The target is Bis(5'-nucleosyl)-tetraphosphatase [asymmetrical], from unclassified Candidatus Peregrinibacteria: MSLILKTIGAILYRIENNQILYLLLQYPDKAWGFPKGIQDTGETFEQTAKREIWEETGIKKLELDTNHKFEFDYFCFYDGIKHHKFATLFLAKTEDKKVKISHEHLNFEWLNFEDALQKLTYDNNKRILKQAQEIIDKEKLGQ
The starting binder is an antibody Fv, heavy and light, each chain numbered sequentially from its first residue: VH: EVQLVESGGGLVQPGGSLRLSCAASGFDIERFRISWVRQAPGKGLEWVASIYLFTKLIDYADSVKGRFTISADTSKNTAYLQMNSLRAEDTAVYYCARMRGKNEKEYLWGQGTLVTVSS VL: DIQMTQSPSSLSASVGDRVTITCRASQDVDVRLAWYQQKPGKAPKLLIYSIALRRSGVPSRFSGSGSGTDFTLTISSLQPEDFATYYCQQSQFVPLTFGQGTKVEIK

Every structure and every effect on binding described here is computed, read from a prediction model's scoring of the interface; none is measured.

Step 1. What happens when Arg33Tyr in the first heavy CDR is combined with Val31Tyr in the first light CDR?

Result: the pair is predicted to impair binding, so the starting design remains the incumbent. Heavy Arg33 forms a salt bridge with target Asp40, while light Val31 only grazes target Leu3. The model places neither new Tyr with confidence. A likely factor is that Tyr lacks the positive charge that pairs with Asp40, though the two substitutions are not separated.

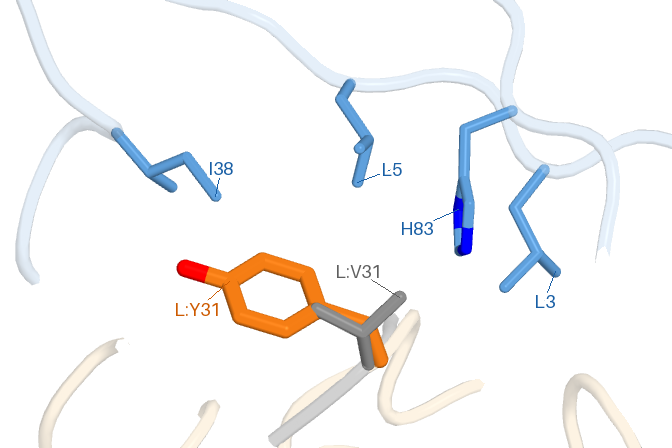
Close-up of light Val31Tyr, with the old side chain in gray, the new one in orange and target Leu3, Leu5, Ile38 and His83 in blue. Each close-up shows one of several predicted models, with close polar atoms joined by dashes; the description keeps to bonds found in a majority of the models.

Step 2. How does the second heavy CDR respond to Phe54His?

Result: predicted affinity is lower, and the incumbent stays. Heavy Phe54 lies against target Lys50, Arg51 and Trp54, and the model finds no reliable position for His in its place. His is smaller and more polar than Phe, which probably makes it a poorer partner for Trp54 and for the long side chains beside it.

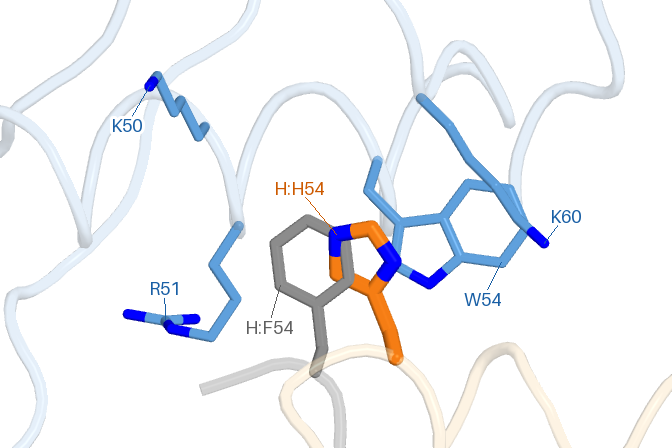
Close-up of heavy Phe54His with target Lys50, Arg51, Trp54 and Lys60.

Step 3. In the third heavy CDR, what does Glu104Tyr do?

Result: this substitution is predicted to improve binding and becomes the new incumbent. Heavy Glu104 has no settled contact with the target; heavy Tyr104 makes a light one with target Glu104. Removing a negative charge near that acidic residue may help. The whole pose also shifts: heavy Arg31 now packs against target Glu55, the heavy Arg33 side chain hydrogen-bonds to the backbone of target Thr41, and heavy Phe54 reaches target Lys60. The gain may owe as much to these changes as to Tyr itself.

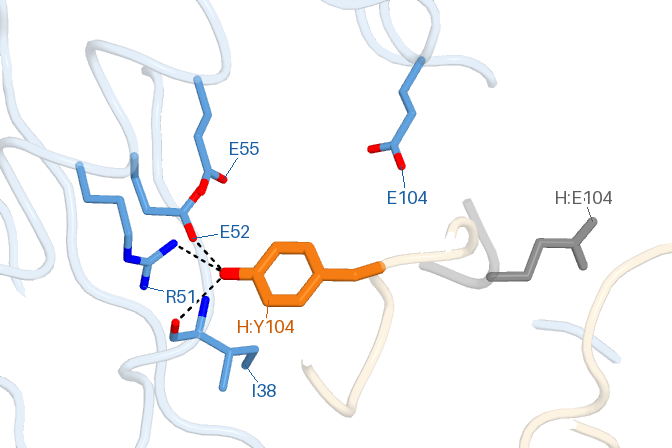
Close-up of heavy Glu104Tyr with target Ile38, Arg51, Glu52, Glu55 and Glu104.

Step 4. Can heavy Leu57, in the second CDR, be shortened by Leu57Val?

Result: the substitution is predicted to be tolerated, with binding essentially unchanged, and the incumbent is kept. Heavy Leu57 packs against target Gly42 and Glu43, whereas Val57 has no lasting contact. The backbone hydrogen bond from heavy Thr55 to target Gln47 also disappears. Since the prediction hardly moves, these contacts seem to contribute little.

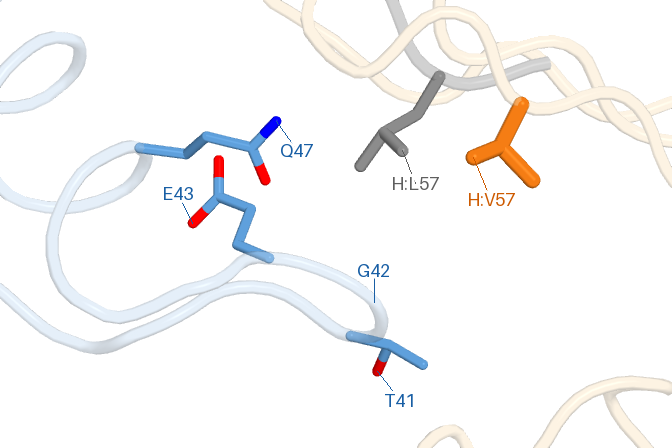
Close-up of heavy Leu57Val with target Thr41, Gly42, Glu43 and Gln47.

Step 5. What is the effect of Ile51Gln in the second light CDR?

Result: the modelled interaction gets weaker, and the incumbent holds. Light Ile51 packs against target Met1 and Leu3, two hydrophobic residues. Gln51 has no trustworthy placement in the model. Its polar side chain is probably a poor match for that greasy surface.

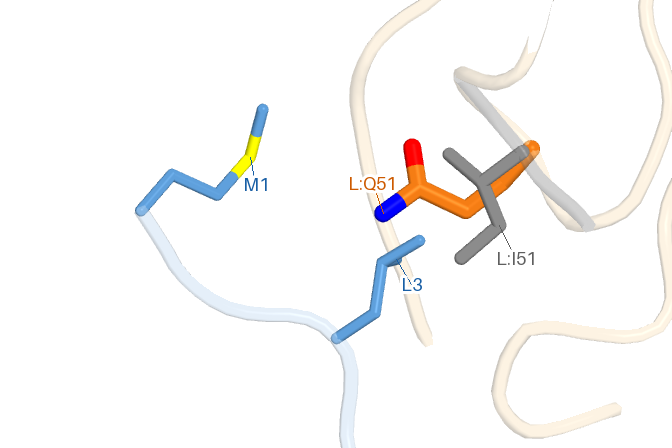
Close-up of light Ile51Gln with target Met1 and Leu3.

Step 6. What if two conservative substitutions are made together, heavy Thr55Ser in the second CDR and light Leu53Ile in the second CDR?

Result: predicted affinity is about level, so the incumbent does not change. Heavy Thr55 packs against target Glu43, Gln47 and Arg51, with a backbone hydrogen bond to Gln47. Ser55 keeps that bond and the Glu43 contact, adds a hydrogen bond to Glu43, and loses the packing on Gln47 and Arg51. Light Leu53 packs against target Leu3, Ile81 and His83; Ile53 keeps the first two and exchanges His83 for Tyr78. Heavy Arg31 also loses its hydrogen bond to the backbone of target Trp54. Similar size and polarity at both sites plausibly explain the small net effect.

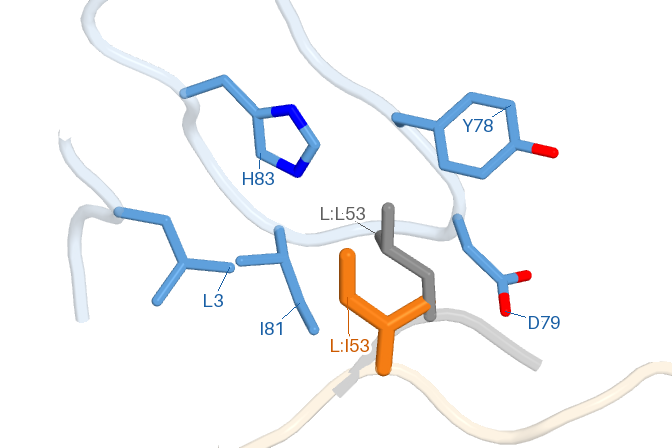
Close-up of light Leu53Ile with target Leu3, Tyr78, Asp79, Ile81 and His83.

Step 7. Does the second light CDR accept a charge through Ser50Asp?

Result: the substitution is predicted to be damaging, and the incumbent remains. Light Ser50 only brushes target Leu3, so little contact is there to lose. The model has no firm position for Asp50. A negative charge close to a hydrophobic residue is a reasonable suspect.

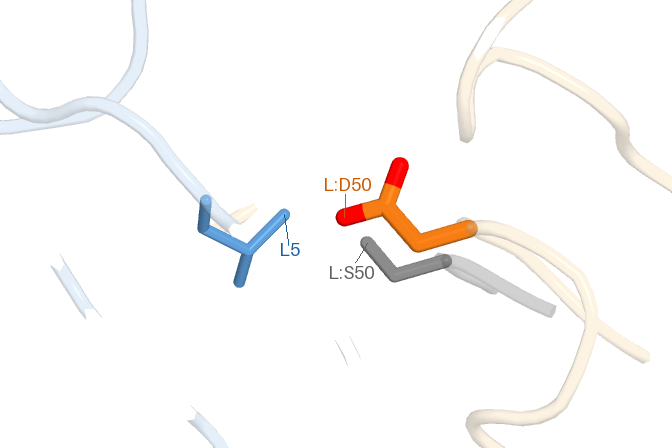
Close-up of light Ser50Asp with target Leu5.

Step 8. What does a longer hydrophobic side chain do at light position 52, in the second CDR, through Ala52Met?

Result: binding is predicted to be neither better nor worse, and the incumbent stays in place. Light Ala52 packs against target Met1, and Met52 extends that contact to target Leu3 and Ile81. The chemistry matches, yet the prediction does not rise; the contacts do not explain why.

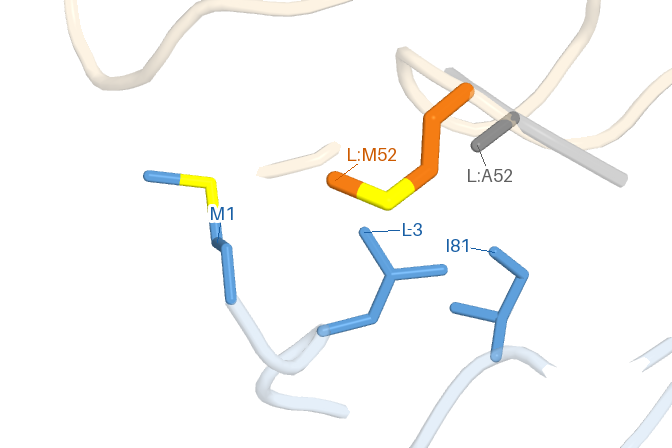
Close-up of light Ala52Met with target Met1, Leu3 and Ile81.

Step 9. How does the design fare with heavy Tyr52Trp and light Leu53Glu, both in second CDRs?

Result: the pair is predicted to bind much worse, and the incumbent is retained. Heavy Tyr52 packs against target Asp40 and hydrogen-bonds to it; light Leu53 sits on target Leu3, Ile81 and His83. Neither replacement is placed confidently. Glu53 would bring a negative charge to a largely hydrophobic patch, a likely contributor, but the step cannot divide the loss between the two substitutions.

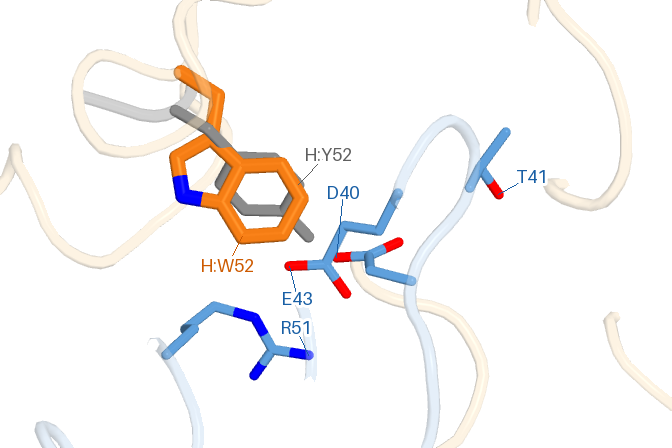
Close-up of heavy Tyr52Trp with target Asp40, Thr41, Glu43 and Arg51.

Step 10. Returning to light position 51, what does Ile51Thr do?

Result: predicted affinity is much the same, and the incumbent stands. Light Ile51 packs against target Met1 and Leu3, while Thr51 keeps only a faint touch on Leu3. Light Val31 also loses its packing on target Leu5. Thr is smaller and less polar than the Gln of step 5, which may be why it is better accepted here.

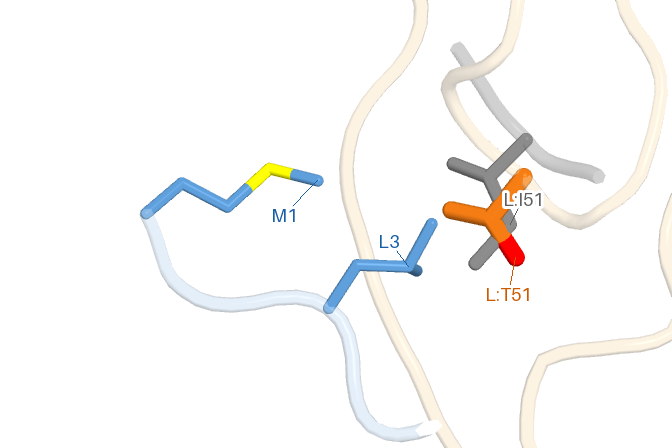
Close-up of light Ile51Thr with target Met1 and Leu3.

Step 11. What follows from changing two neighbors in the first heavy CDR, Arg31Tyr and Phe32Pro?

Result: the modelled interaction weakens, leaving the incumbent as it is. The heavy Arg31 side chain hydrogen-bonds to the backbone of target Trp54 and Glu55 and packs against both residues. Heavy Phe32 has no steady target contact. Neither new residue is confidently placed. Tyr lacks the positive charge that Arg holds beside Glu55, a possible reason, but Pro32 may share the blame.

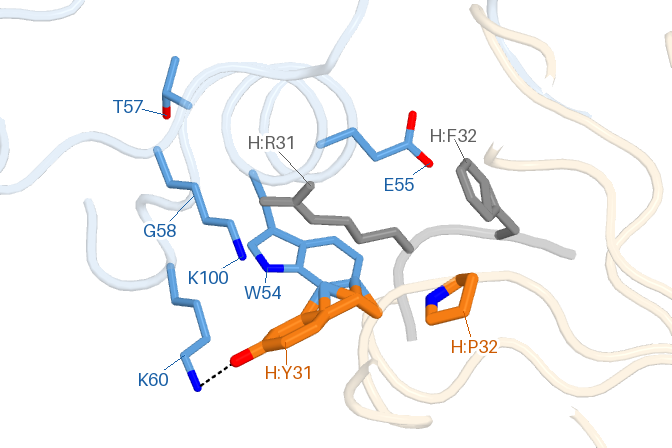
Close-up of heavy Arg31Tyr and Phe32Pro, with target Trp54, Glu55 and Lys60 among the residues drawn.

Step 12. What do heavy Tyr52Arg, in the second CDR, and Asn103Asp, in the third, do together?

Result: the pair is predicted to be advantageous and becomes the new incumbent. In place of Tyr52's contacts with target Asp40, Arg52 forms salt bridges with target Asp40 and Glu55 and packs against target Arg51, despite the like charge. Heavy Asp103 sits near target Glu104, also a like charge. Heavy Arg33 regains its salt bridge with Asp40, while heavy Arg100 loses one with Glu55 and heavy Arg31 its hydrogen bond to the Trp54 backbone. Arg52's positive charge between two acids is the likelier source of the gain, though this step does not isolate it.

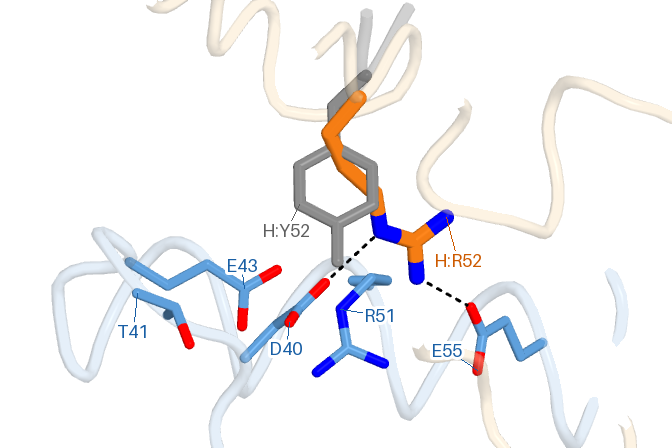
Close-up of heavy Tyr52Arg with target Asp40, Thr41, Glu43, Arg51 and Glu55.

Step 13. Can heavy Arg33Lys and Phe54Met, in the first and second CDRs, stand in for the originals?

Result: binding is predicted to be far worse, so the incumbent is unchanged. Heavy Arg33 holds a salt bridge with target Asp40 and a hydrogen bond to the backbone of target Thr41; heavy Phe54 packs against target Lys50, Arg51, Trp54 and Lys60. The model settles on no clear position for either replacement. Lys keeps the positive charge and Met stays hydrophobic, so neither property alone seems enough to preserve the pair's role.

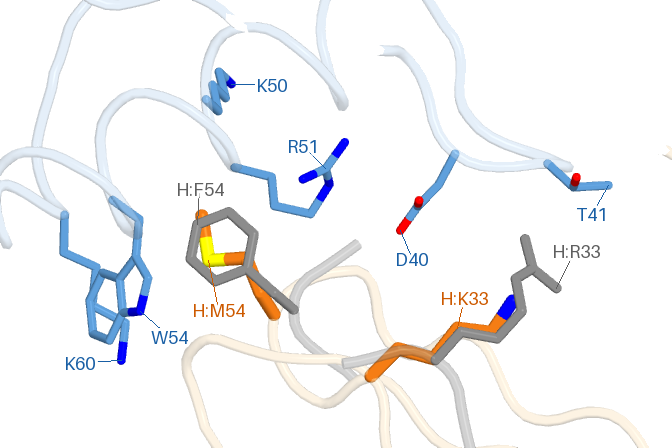
Close-up of heavy Phe54Met and Arg33Lys with target Asp40, Thr41, Lys50, Arg51, Trp54 and Lys60.

Step 14. What happens if heavy position 52 goes back to Tyr through Arg52Tyr, alongside light Ile51Val?

Result: predicted affinity drops, and the incumbent survives. Heavy Tyr52 still packs against target Arg51 but has neither of Arg52's salt bridges, to target Asp40 and Glu55. Light Val51 touches target Met1 instead of Leu3, and light Leu53 gains packing on target Tyr78. Losing the charge pairing is the plausible main cost, though Val51 may add to it.

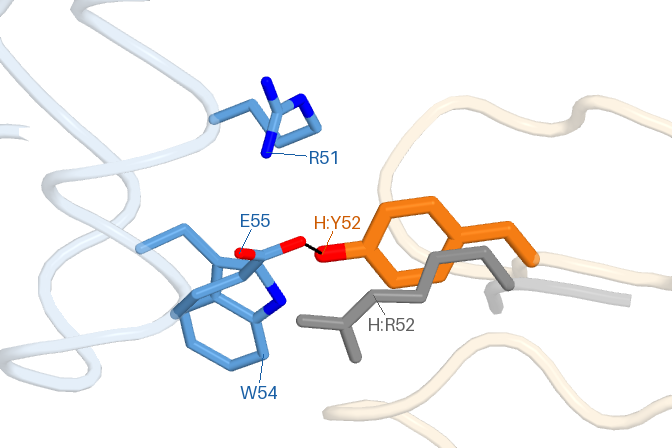
Close-up of heavy Arg52Tyr with target Arg51, Trp54 and Glu55.

Step 15. What is the effect of two light substitutions, Ser50Thr in the second CDR and Leu96Phe in the third?

Result: the modelled interaction gets much stronger, and this design becomes the new incumbent. Light Thr50 merely grazes target Leu3, just as Ser50 does. Light Leu96 has a marginal contact with target Thr41, and Phe96 packs firmly against it. Heavy Arg100 also gains side-chain hydrogen bonds to the backbone of target Ile38 and Gln39, plus packing on Ile38. The larger Phe96 side chain may account for part of the gain, but the two substitutions are not tested apart.

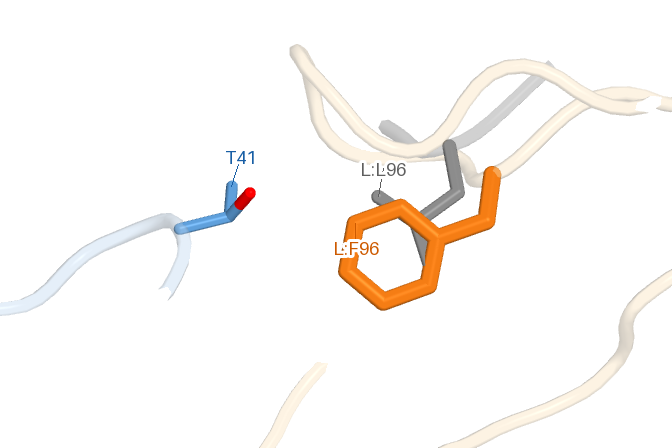
Close-up of light Leu96Phe with target Thr41.

Step 16. How does the design respond to heavy Thr55Lys, in the second CDR, with light Phe96Gln, in the third?

Result: the pair is predicted to be severely damaging, and the incumbent is kept. Heavy Thr55 hydrogen-bonds to target Glu43, packs against target Glu43, Gln47 and Arg51, and makes a backbone hydrogen bond to Gln47. Light Phe96 packs against target Thr41. Neither new side chain has a confident position. Gln lacks Phe's aromatic bulk, and Lys puts a positive charge near Arg51; either could matter.

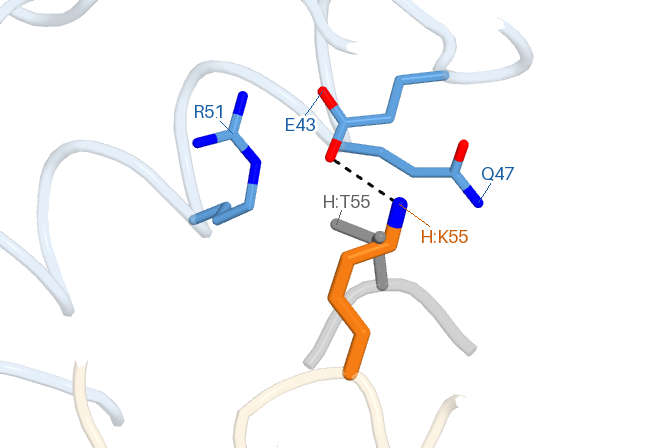
Close-up of heavy Thr55Lys with target Glu43, Gln47 and Arg51.

The best design overall is the one from step 15, carrying heavy Tyr52Arg, Asn103Asp and Glu104Tyr with light Ser50Thr and Leu96Phe. It is predicted to bind far better than the start, and the model is moderately confident in its interface: VH: EVQLVESGGGLVQPGGSLRLSCAASGFDIERFRISWVRQAPGKGLEWVASIRLFTKLIDYADSVKGRFTISADTSKNTAYLQMNSLRAEDTAVYYCARMRGKDYKEYLWGQGTLVTVSS VL: DIQMTQSPSSLSASVGDRVTITCRASQDVDVRLAWYQQKPGKAPKLLIYTIALRRSGVPSRFSGSGSGTDFTLTISSLQPEDFATYYCQQSQFVPFTFGQGTKVEIK

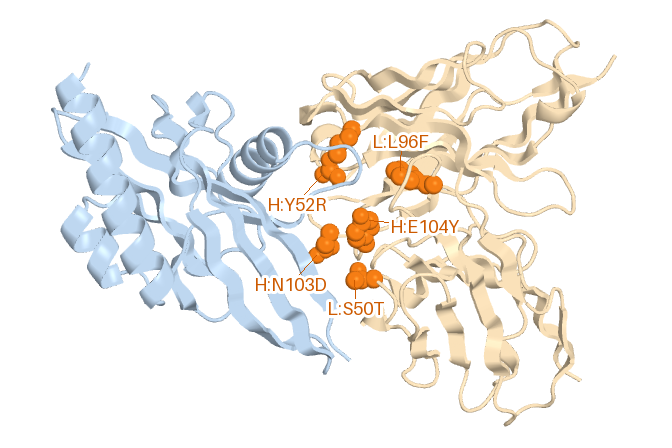
The whole final complex, with the target in pale blue, the binder in pale orange and the side chains that differ from the start as orange spheres.

What does this target want from a binder? The predictions favor positive charge on the heavy chain facing the target's acids. Arg33 and Arg52 both pair with Asp40, and Arg52 also reaches Glu43 and Glu55. Tyr and Lys at position 33, and Tyr and Trp at 52, all appear in weaker designs, though always with a second substitution. Arg31 and Arg100 also make extensive contacts; position 31 is tested only in a pair, and 100 not at all.

Heavy position 54 favors the aromatic, hydrophobic Phe over Trp54 and its basic neighbors: His alone is predicted to be worse, and Met fails in a pair. At heavy position 55, a small hydroxyl side chain, Thr or Ser, is the safer choice, with Lys suspect. Heavy Tyr104 is predicted to be better than Glu on its own evidence.

On the light chain, positions 51 and 53 face a mostly hydrophobic patch around Met1, Leu3 and Ile81. Ile or Thr suits 51, while Gln does not; Leu or Ile suits 53, and Glu is best avoided. Asp at 50 is also unfavorable. Phe at 96 looks valuable against Thr41, though its evidence comes only from pairs. Heavy 57 and light 52 tolerate the conservative substitutions tried, so they offer less leverage.